# Fitting a minibinder to a KfrA DNA-binding domain

A surface that mixes exposed tyrosines and a methionine with acidic and basic side chains poses a chemical problem: a partner must cover the nonpolar groups without stranding the charges away from water. The site studied here, on a KfrA N-terminal DNA-binding domain-containing protein from Pseudomonadota, presented that problem to a 64-residue minibinder.

Target sequence: MARRDRYTADLFEVPQPAAPLPASMDYRSEVAALVGQVLKNADGDRYEIAARMGRLSGAEVSKYMLDAWASEARDAYNMPFYQAPVLETACDTHAFSNWMADKRGGRLLIGREALNAELGKLERLKEDAGKKIRELKKLMGELE

Starting binder: MTREEELERLFPREGRGAYEFARDILEEDPDMPVEEVIAILEKAKGGDYDPEFIEALREFLRAR

Structure prediction before any mutation:
Amino acid sequence: MARRDRYTADLFEVPQPAAPLPASMDYRSEVAALVGQVLKNADGDRYEIAARMGRLSGAEVSKYMLDAWASEARDAYNMPFYQAPVLETACDTHAFSNWMADKRGGRLLIGREALNAELGKLERLKEDAGKKIRELKKLMGELE
Amino acid sequence: MTREEELERLFPREGRGAYEFARDILEEDPDMPVEEVIAILEKAKGGDYDPEFIEALREFLRAR
């Protein structure tokens, strides 16, 4: 059947995790490109960014390590997962956090957005409790 | 035979790529000590090179 909900998906689409298709999750090049994009958009050159990362993590980080991690061609050199939040902090970005959430069918919520999401959760719980209360009252009336 | 080709022949998985990275570091900073170049490669990879490869790379870099 043709996708009838395509029009609805253009307006409001439920986020989905990346489909688990064979060989569809080879992310090495994509991650290297994202490192490069993050470094390009950040304040300061790669020497300054590496210095910020070193101070933040307490580990030695050099500009050359960033070059290697940003290279799609140097496939033996990949940014460790534990450096991602350090790089994000040094570059004032959420690019990797957003990337991960997108792959998993989610969206990063920060600050007031997270509070709004919690409020929505509480409103649903309130509505659900109200439904249960009405159902119980109906049952009690039928027992009379 | 180039040094890159010689390393690739002896260490097919690691040789030329690691040498090219090391060479690019030394082109930007020619006075960097060989041991510092090797440390950068190890940290960028996350550590575990074949020890025989590291010794061969060290010798090739010293002979540059």
């Amino acid at each position: 059947m043709a996708r009838r909900d395509r029009y609805t998906a253009d307006l409001f689409e439920v986020p989905q995790p990346a489909a688990p298709l064979p060989a569809s999750m080879d992310y090495r090049s994509e991650v290297a490109a994202l490192v490069g994009q993050v470094l390009k958009n950040a304040d300061g050159d790669r020497y300054e960014i590496a210095a910020r990362m070193g101070r933040l993590s307490g580990a030695e980080v050099s500009k050359y390590m960033l070059d290697a991690w940003a290279s799609e061609a140097r496939d033996a050199y990949n940014m460790p997962f534990y450096q991602a939040p350090v790089l994000e902090t040094a570059c004032d970005t959420h690019a990797f956090s957003n990337w991960m959430a997108d792959k998993r069918g989610g969206r990063l919520l920060i600050g007031r957005e997270a509070l709004n999401a919690e409020l929505g959760k509480l409103e649903r719980l309130k509505e659900d409790a109200g439904k249960k209360i009405r159902e119980l009252k109906k049952l009690m009336g039928e027992l009379e | 035979m180039t040094r890159e080709e010689e390393l690739e022949r002896l260490f097919p998985r690691e040789g030329r790529g690691a040498y090219e990275f090391a060479r690019d570091i030394l082109e930007e900073d020619p006075d960097m000590p060989v041991e510092e170049v090797i440390a950068i490669l190890e940290k960028a990879k996350g550590g575990d090179y074949d020890p025989e490869f590291i010794e061969a790379l060290r010798e090739f870099l010293r002979a540059r």

All structures and changes in binding were computed, and none was checked by experiment. Each trial made substitutions in the working design, meaning the best binder up to that point.

## Trial 1: F21Q and I40V

Phe21, in the binder's second helix, lay against the target's Tyr64, Ala68, Arg74 and Tyr77. Ile40, in the third helix, also met Tyr64. The pair of substitutions was predicted to weaken binding greatly.

No reliable bound arrangement emerged. A polar amide in place of a ring, together with a shorter side chain at position 40, probably left the tyrosines poorly covered.

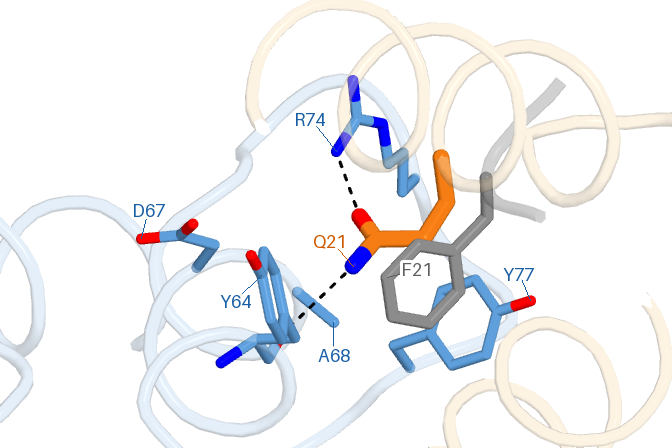
F21Q near target Tyr64, Ala68, Arg74 and Tyr77, with the old side chain gray, the new one orange and target residues blue. Dashes in these pictures mark polar contacts in a single prediction; the text goes by what most predictions agree on, which may be fewer bonds.

## Trial 2: D24T and L41F

The binder's Asp24, in helix 2, formed a salt bridge with target Arg74, while its Leu41, in helix 3, grazed target Tyr77. These substitutions were predicted to be very harmful.

The variant could not be placed with confidence. Threonine cannot supply aspartate's charge, and phenylalanine may have crowded its neighbours, but the effects were not separated.

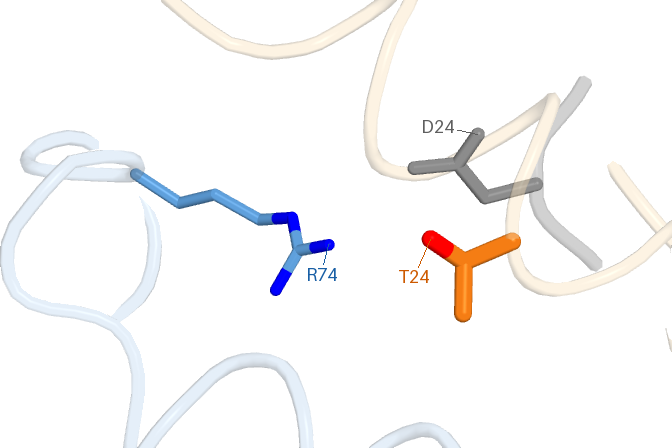
D24T beside target Arg74.

## Trial 3: K43N, A44I, K45L and Y49N

In binder helix 3, Lys43 paired with target Glu60 and touched Met65, while Ala44 met target Met65 and Tyr77 and made a backbone hydrogen bond to Trp69. Binder Lys45 rested against Tyr77, to which the binder's loop residue Tyr49 hydrogen-bonded. Predicted binding weakened sharply.

The new contacts were uncertain. Branched isoleucine may not have fitted alanine's space, although lost polar interactions could also explain the result.

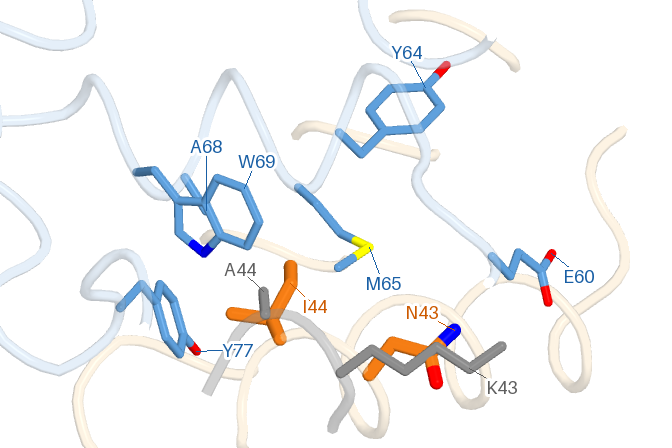
A44I and K43N near target Glu60, Met65, Trp69 and Tyr77.

## Trial 4: F21E and Y49N

Both binder residues had engaged target Tyr77, and Phe21 also reached Tyr64, Ala68 and Arg74. Replacing them was predicted to do considerable harm.

Glu21 gained a salt bridge to Arg74 and kept Ala68, but left both tyrosines. Asn49 made no lasting contact, though binder Leu41 settled against Tyr77. The added charge pair apparently could not repay the loss of the rings.

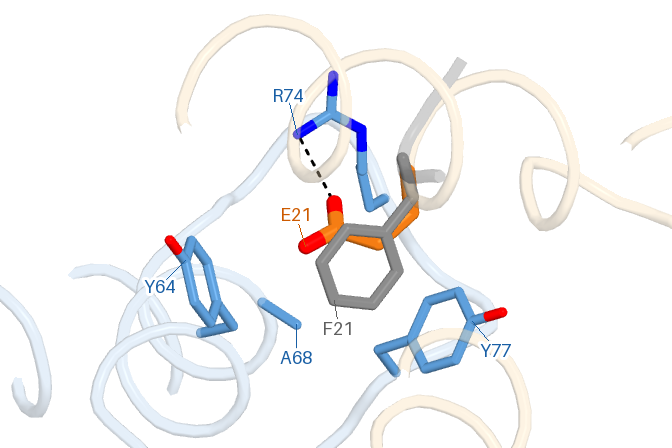
F21E among target Tyr64, Ala68, Arg74 and Tyr77.

## Trial 5: R13G, G17Q, V34I and K43L

The binder's Arg13 (loop), Gly17 (helix 2) and Val34 (helix 3) had no consistent partners, whereas Lys43 engaged target Glu60 and Met65. The combination was predicted to strengthen binding, and all four substitutions entered the working design.

Gln17 lay against target Arg74 and Ala76, hydrogen-bonding to Asp75 and to the backbone of Asp75 and Ala76. An amide can both donate and accept hydrogen bonds, which suits an exposed loop. Leu43 gave up the salt bridge but stayed against Glu60 and Met65, and Gly13 and Ile34 found no partners. Glutamine seemed the likeliest contributor, though it was not tested alone.

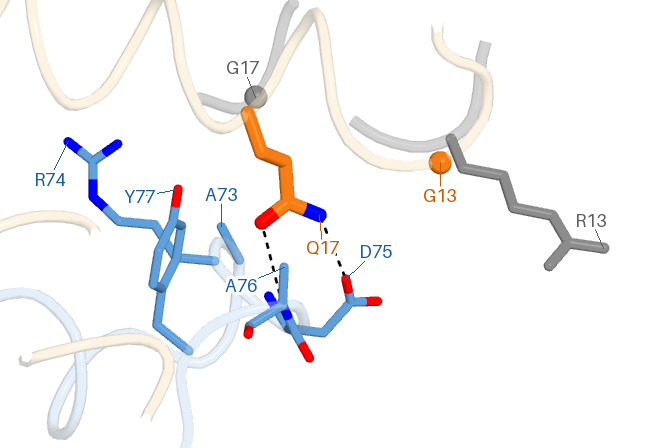
G17Q and R13G, with the target loop from Ala73 to Tyr77.

## Trial 6: F21Q, I25V, I40L and L43W

Binder Phe21, Ile25 and Ile40 had gathered around target Tyr64, with Leu43 against target Glu60 and Met65. The substitutions were predicted to weaken binding substantially.

The binder sat differently. Gln21 only brushed target Tyr77, Val25 moved onto it, and Leu40 met Met65, Ala68 and Tyr77. Trp43 spread across target Met65, Trp69, Tyr77 and Pro80. These contacts seemingly did not make up for dismantling the cluster around Tyr64.

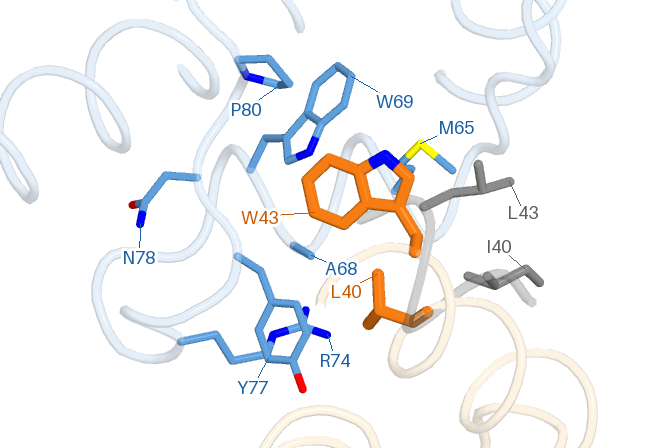
L43W and I40L near target Met65, Ala68, Trp69, Tyr77 and Pro80.

## Trial 7: E20S and A39R

Glu20, in binder helix 2, just reached target Arg74, and Ala39, in helix 3, had no steady partner. This pair was predicted to be helpful and was carried forward.

Ser20 still only skimmed Arg74, but Arg39 formed a salt bridge with target Glu60. The long arginine plausibly restored the charge pairing lost with Lys43 while leaving Leu43 beside target Met65. A contribution from serine could not be excluded.

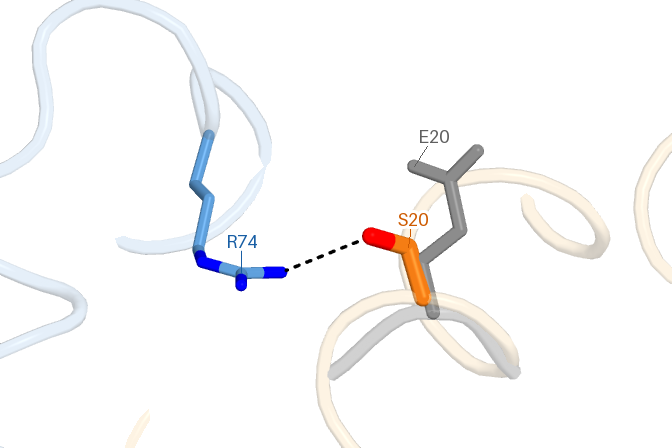
E20S beside target Arg74.

## Trial 8: Q17K, E28I, L43Y and A44I

Glu28, in binder helix 2, hydrogen-bonded to target Tyr47, paired with Lys63 and touched Tyr64, although it lay near the similarly charged Asp67. Binder Gln17 held the target's Asp75 loop, and Leu43 and Ala44 covered target Met65. The prediction was for much weaker binding.

No dependable complex resulted. Isoleucine would remove any repulsion from Asp67 but also glutamate's polar bonds, and the bulkier helix 3 residues may have added crowding.

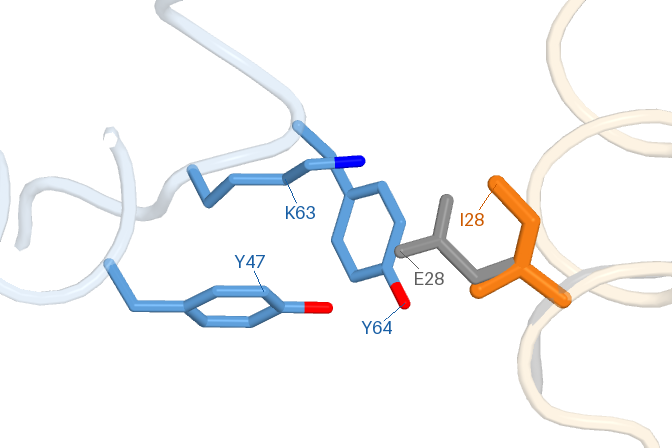
E28I near target Tyr47, Lys63 and Tyr64, with the variant overlaid on the earlier design's pose.

## Trial 9: Q17K, A18W, I25W and L43K

Along binder helix 2, Gln17 bonded to the target loop, Ala18 grazed target Tyr77 and Ile25 met Tyr64. Binder Leu43 contacted Glu60 and Met65. The set was predicted to be severely harmful.

The binder's position was unresolved. Tryptophans are far larger than the residues they replaced and may have held the surfaces apart.

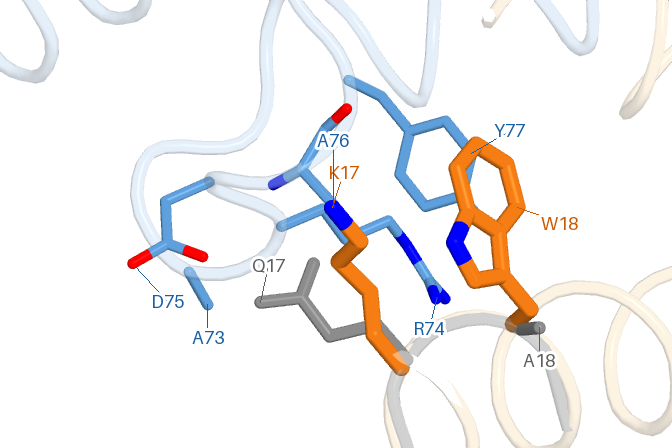
Q17K and A18W by target residues Ala73 to Tyr77, superimposed on the earlier design's pose.

## Trial 10: E27R and K45R

Binder Glu27, in helix 2, had no regular target contact, and Lys45 leaned on target Tyr77. These substitutions were predicted to be harmless but offered no clear gain, so neither was kept.

Arg27 stayed out of the interface, and Arg45 preserved the Tyr77 contact, probably because arginine resembles lysine in reach and charge.

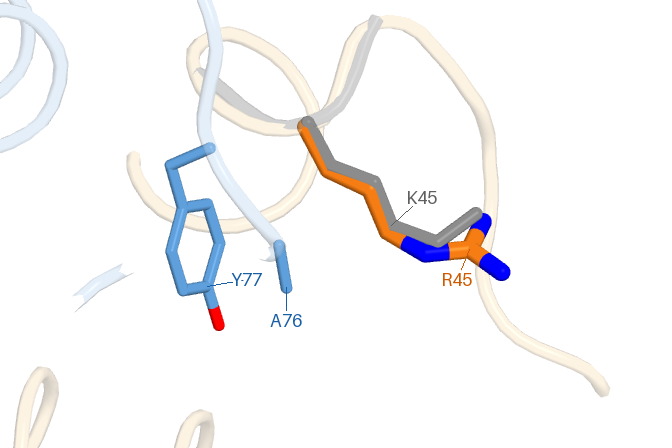
K45R beside target Ala76 and Tyr77.

## Trial 11: Q17K, A18P, E28D and M32K

Binder Gln17 and Ala18 faced the target loop, Glu28 engaged target Tyr47, Lys63 and Tyr64, and the binder's loop residue Met32 covered Tyr64. Binding was predicted to weaken markedly.

Lys17 exchanged glutamine's hydrogen bonds for a salt bridge to target Asp75. The shorter Asp28 hydrogen-bonded to Tyr47 and Tyr64 but lost Lys63, and Lys32 scarcely reached Tyr64. Pro18 still grazed target Tyr77 and may have disturbed its helix. Any of these changes could have contributed.

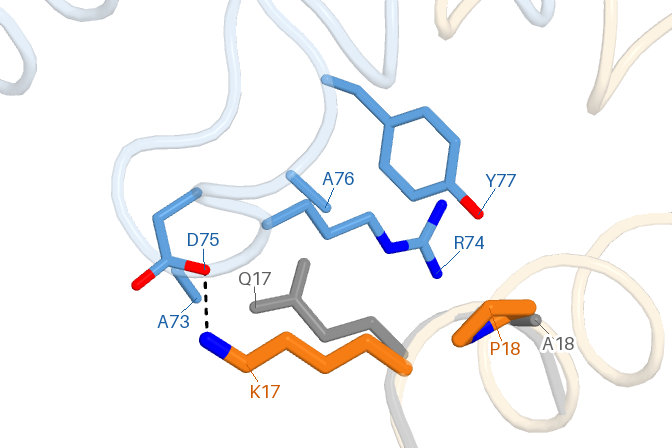
Q17K and A18P near target Arg74, Asp75, Ala76 and Tyr77.

## Trial 12: Q17F, E28R, I40K and K45I

The binder's Gln17, Glu28, Ile40 and Lys45 had partners that included target Asp75, Lys63, Tyr64 and Tyr77, respectively. Changing them together was predicted to be highly harmful.

Without a trustworthy placement, only chemical inference remained. Phenylalanine lacks glutamine's hydrogen-bonding groups, Arg28 could repel Lys63, and Lys40 would bring charge into a nonpolar cluster.

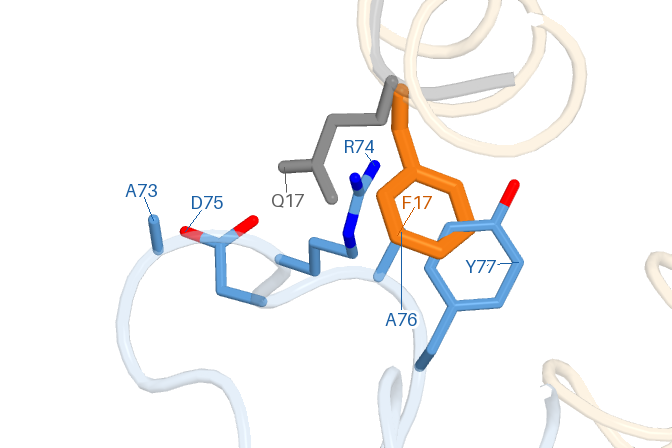
Q17F beside target residues Ala73 to Tyr77, with the variant laid over the earlier design's pose.

## Trial 13: Q17Y, S20D, F21D and D29L

Binder Gln17 held the target loop, Ser20 skimmed target Arg74, Phe21 spanned Tyr64 and Tyr77, and the binder's loop residue Asp29 brushed Tyr64. A large weakening of binding was predicted.

Tyr17 hydrogen-bonded to target Asp75 and the Ala73 backbone, Leu29 met Tyr64, and Asp20 had no partner. Asp21 bonded to Arg74 and Tyr77 but abandoned Tyr64 and Ala68. The salt bridges from binder Asp24 and Glu28 also disappeared, suggesting that the new interactions came at the expense of existing ones.

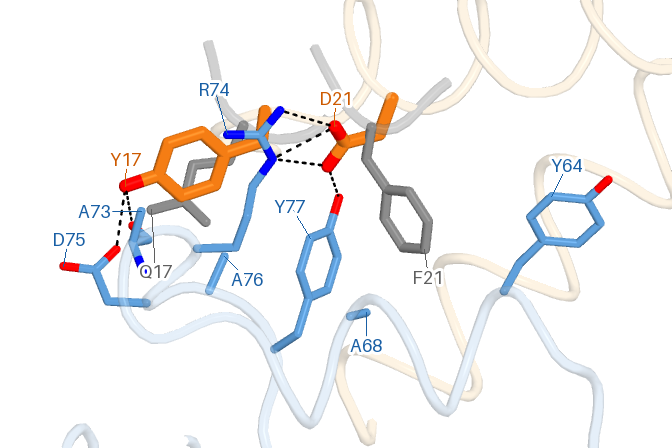
Q17Y and F21D near target Tyr64, Ala73, Arg74, Asp75 and Tyr77.

## Trial 14: S20W, R39H, L43K and K45W

On the binder, Ser20 grazed target Arg74, Arg39 paired with target Glu60, Leu43 met Glu60 and Met65, and Lys45 touched Tyr77. The substitutions were predicted to be strongly harmful.

His39 offered Glu60 only a hydrogen bond, and Lys43 touched Met65 without regaining its original salt bridge. Trp20 found no partner, while Trp45 covered target Ala76 and Tyr77. Leaving Glu60 without a countercharge was one plausible cost.

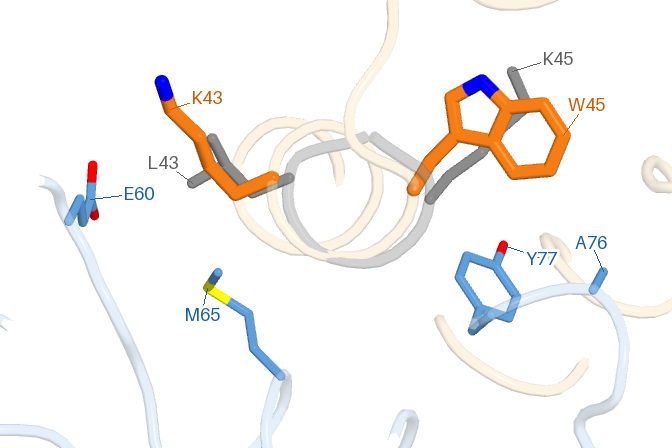
L43K and K45W with target Glu60, Met65, Ala76 and Tyr77.

## Trial 15: F21L and D29E

Binder Phe21 contacted target Tyr64, Ala68, Arg74 and Tyr77, while Asp29 lay at the edge of Tyr64. The pair was predicted to weaken binding.

Leu21 retained only Arg74 and Tyr77. Glu29 touched and hydrogen-bonded to Tyr64, but binder Met32 lost that contact. The loss was milder than in other trials that replaced Phe21, perhaps because leucine kept the ring's nonpolar character, though not its reach.

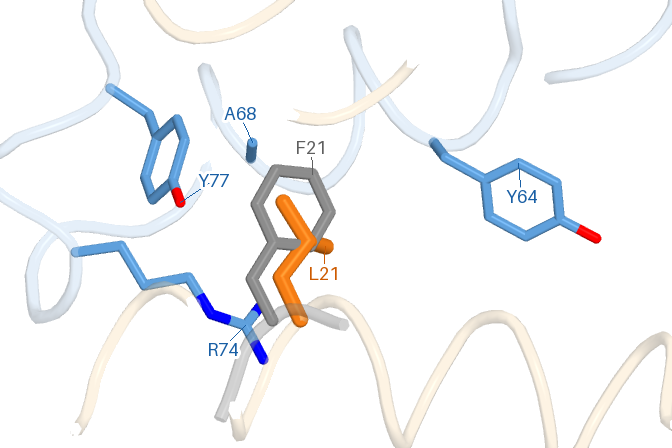
F21L among target Tyr64, Ala68, Arg74 and Tyr77.

## Trial 16: T2S and R23E

Neither Thr2, near the binder's amino terminus, nor Arg23, in helix 2, consistently touched the target. Predicted binding was essentially unchanged, and the working design stayed as it was.

Ser2 and Glu23 also lay outside the interface, which probably explained why even a charge reversal was tolerated.

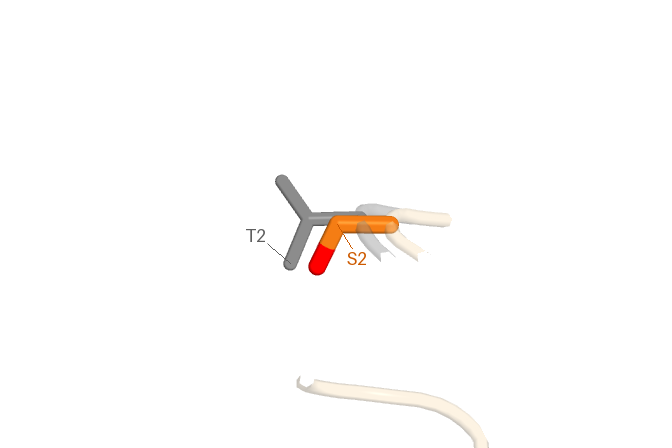
T2S, with no target residue near enough to draw.

## Trial 17: G47A and E55A

The binder's Gly47, in a loop, and Glu55, in helix 4, lacked lasting target contacts. The alanines were predicted to be harmless, without enough benefit to be adopted.

Neither gained a partner, so the interface presumably felt little difference.

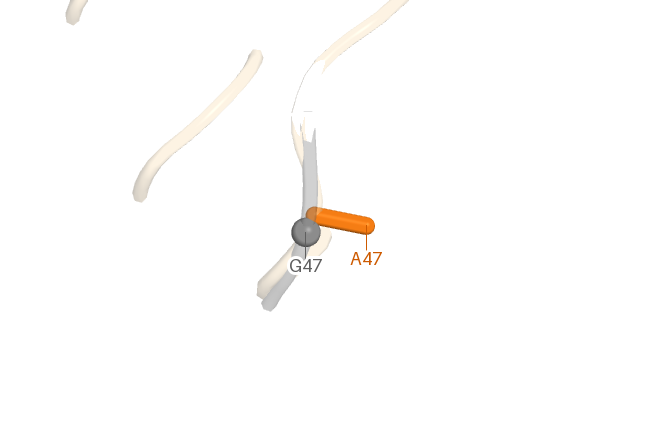
G47A in the binder, with no target residue within drawing distance.

## Trial 18: S20W, I25V, E28I and L43R

Binder Ser20 brushed target Arg74, and Ile25 met target Tyr64. Glu28 engaged the target's Tyr47, Lys63 and Tyr64, and Leu43 its Glu60 and Met65. This combination was predicted to weaken binding drastically.

No convincing bound structure was found. Shortening Ile25 and removing Glu28's carboxylate may have loosened the hold around Tyr64, but no single substitution could be blamed.

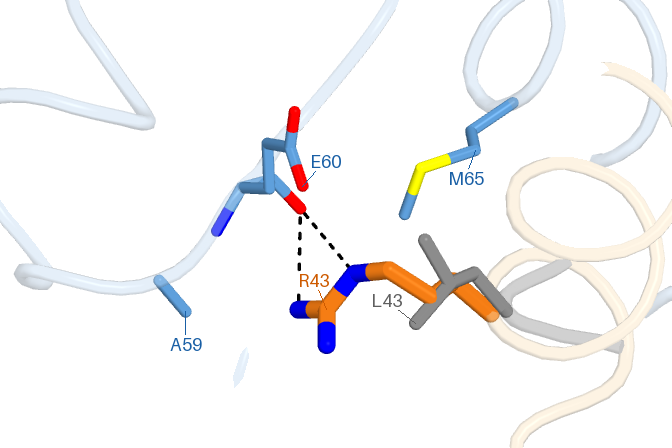
L43R near target Ala59, Glu60 and Met65.

## The final design

The best design came from trial 7 and carried R13G, G17Q, E20S, V34I, A39R and K43L. It was predicted to bind far better than the starting binder, and its interface was modelled with confidence.

Final binder: MTREEELERLFPGEGRQAYSFARDILEEDPDMPIEEVIRILELAKGGDYDPEFIEALREFLRAR

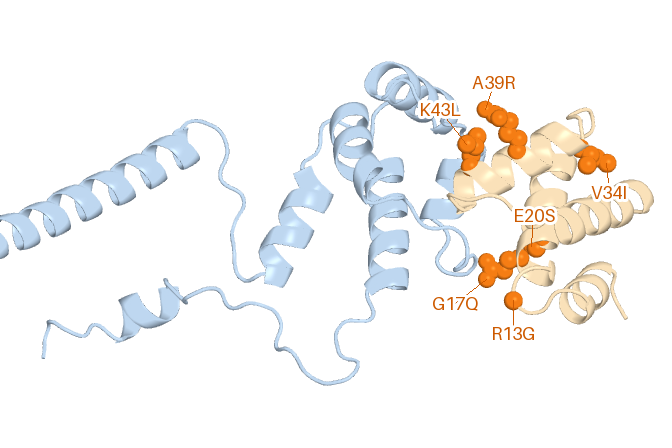
The whole final complex, with the target pale blue, the binder pale orange and side chains that differ from the start as orange spheres.

## What this target wants from a binder

The predictions favored a nonpolar centre, with the binder's aromatic Phe21 spanning target Tyr64 and Tyr77, and its Ile25, Met32 and Ile40 around Tyr64. Binder Leu43 and the small Ala44 covered target Met65, while Tyr77 took a hydrogen bond from binder Tyr49 and accepted lysine or arginine at position 45.

Around that centre, they favored well-matched polar groups on the binder: glutamine at 17 for the target's Asp75 loop, aspartate at 24 for its Arg74, glutamate at 28 for its Tyr47 and Lys63, and arginine at 39 for its Glu60.

Because substitutions came in groups, these preferences remained inferences. The predictions argued against replacing Phe21, putting charge into the nonpolar cluster, adding bulk at binder positions 18, 25, 43 or 44, and giving up established polar partners to gain new contacts.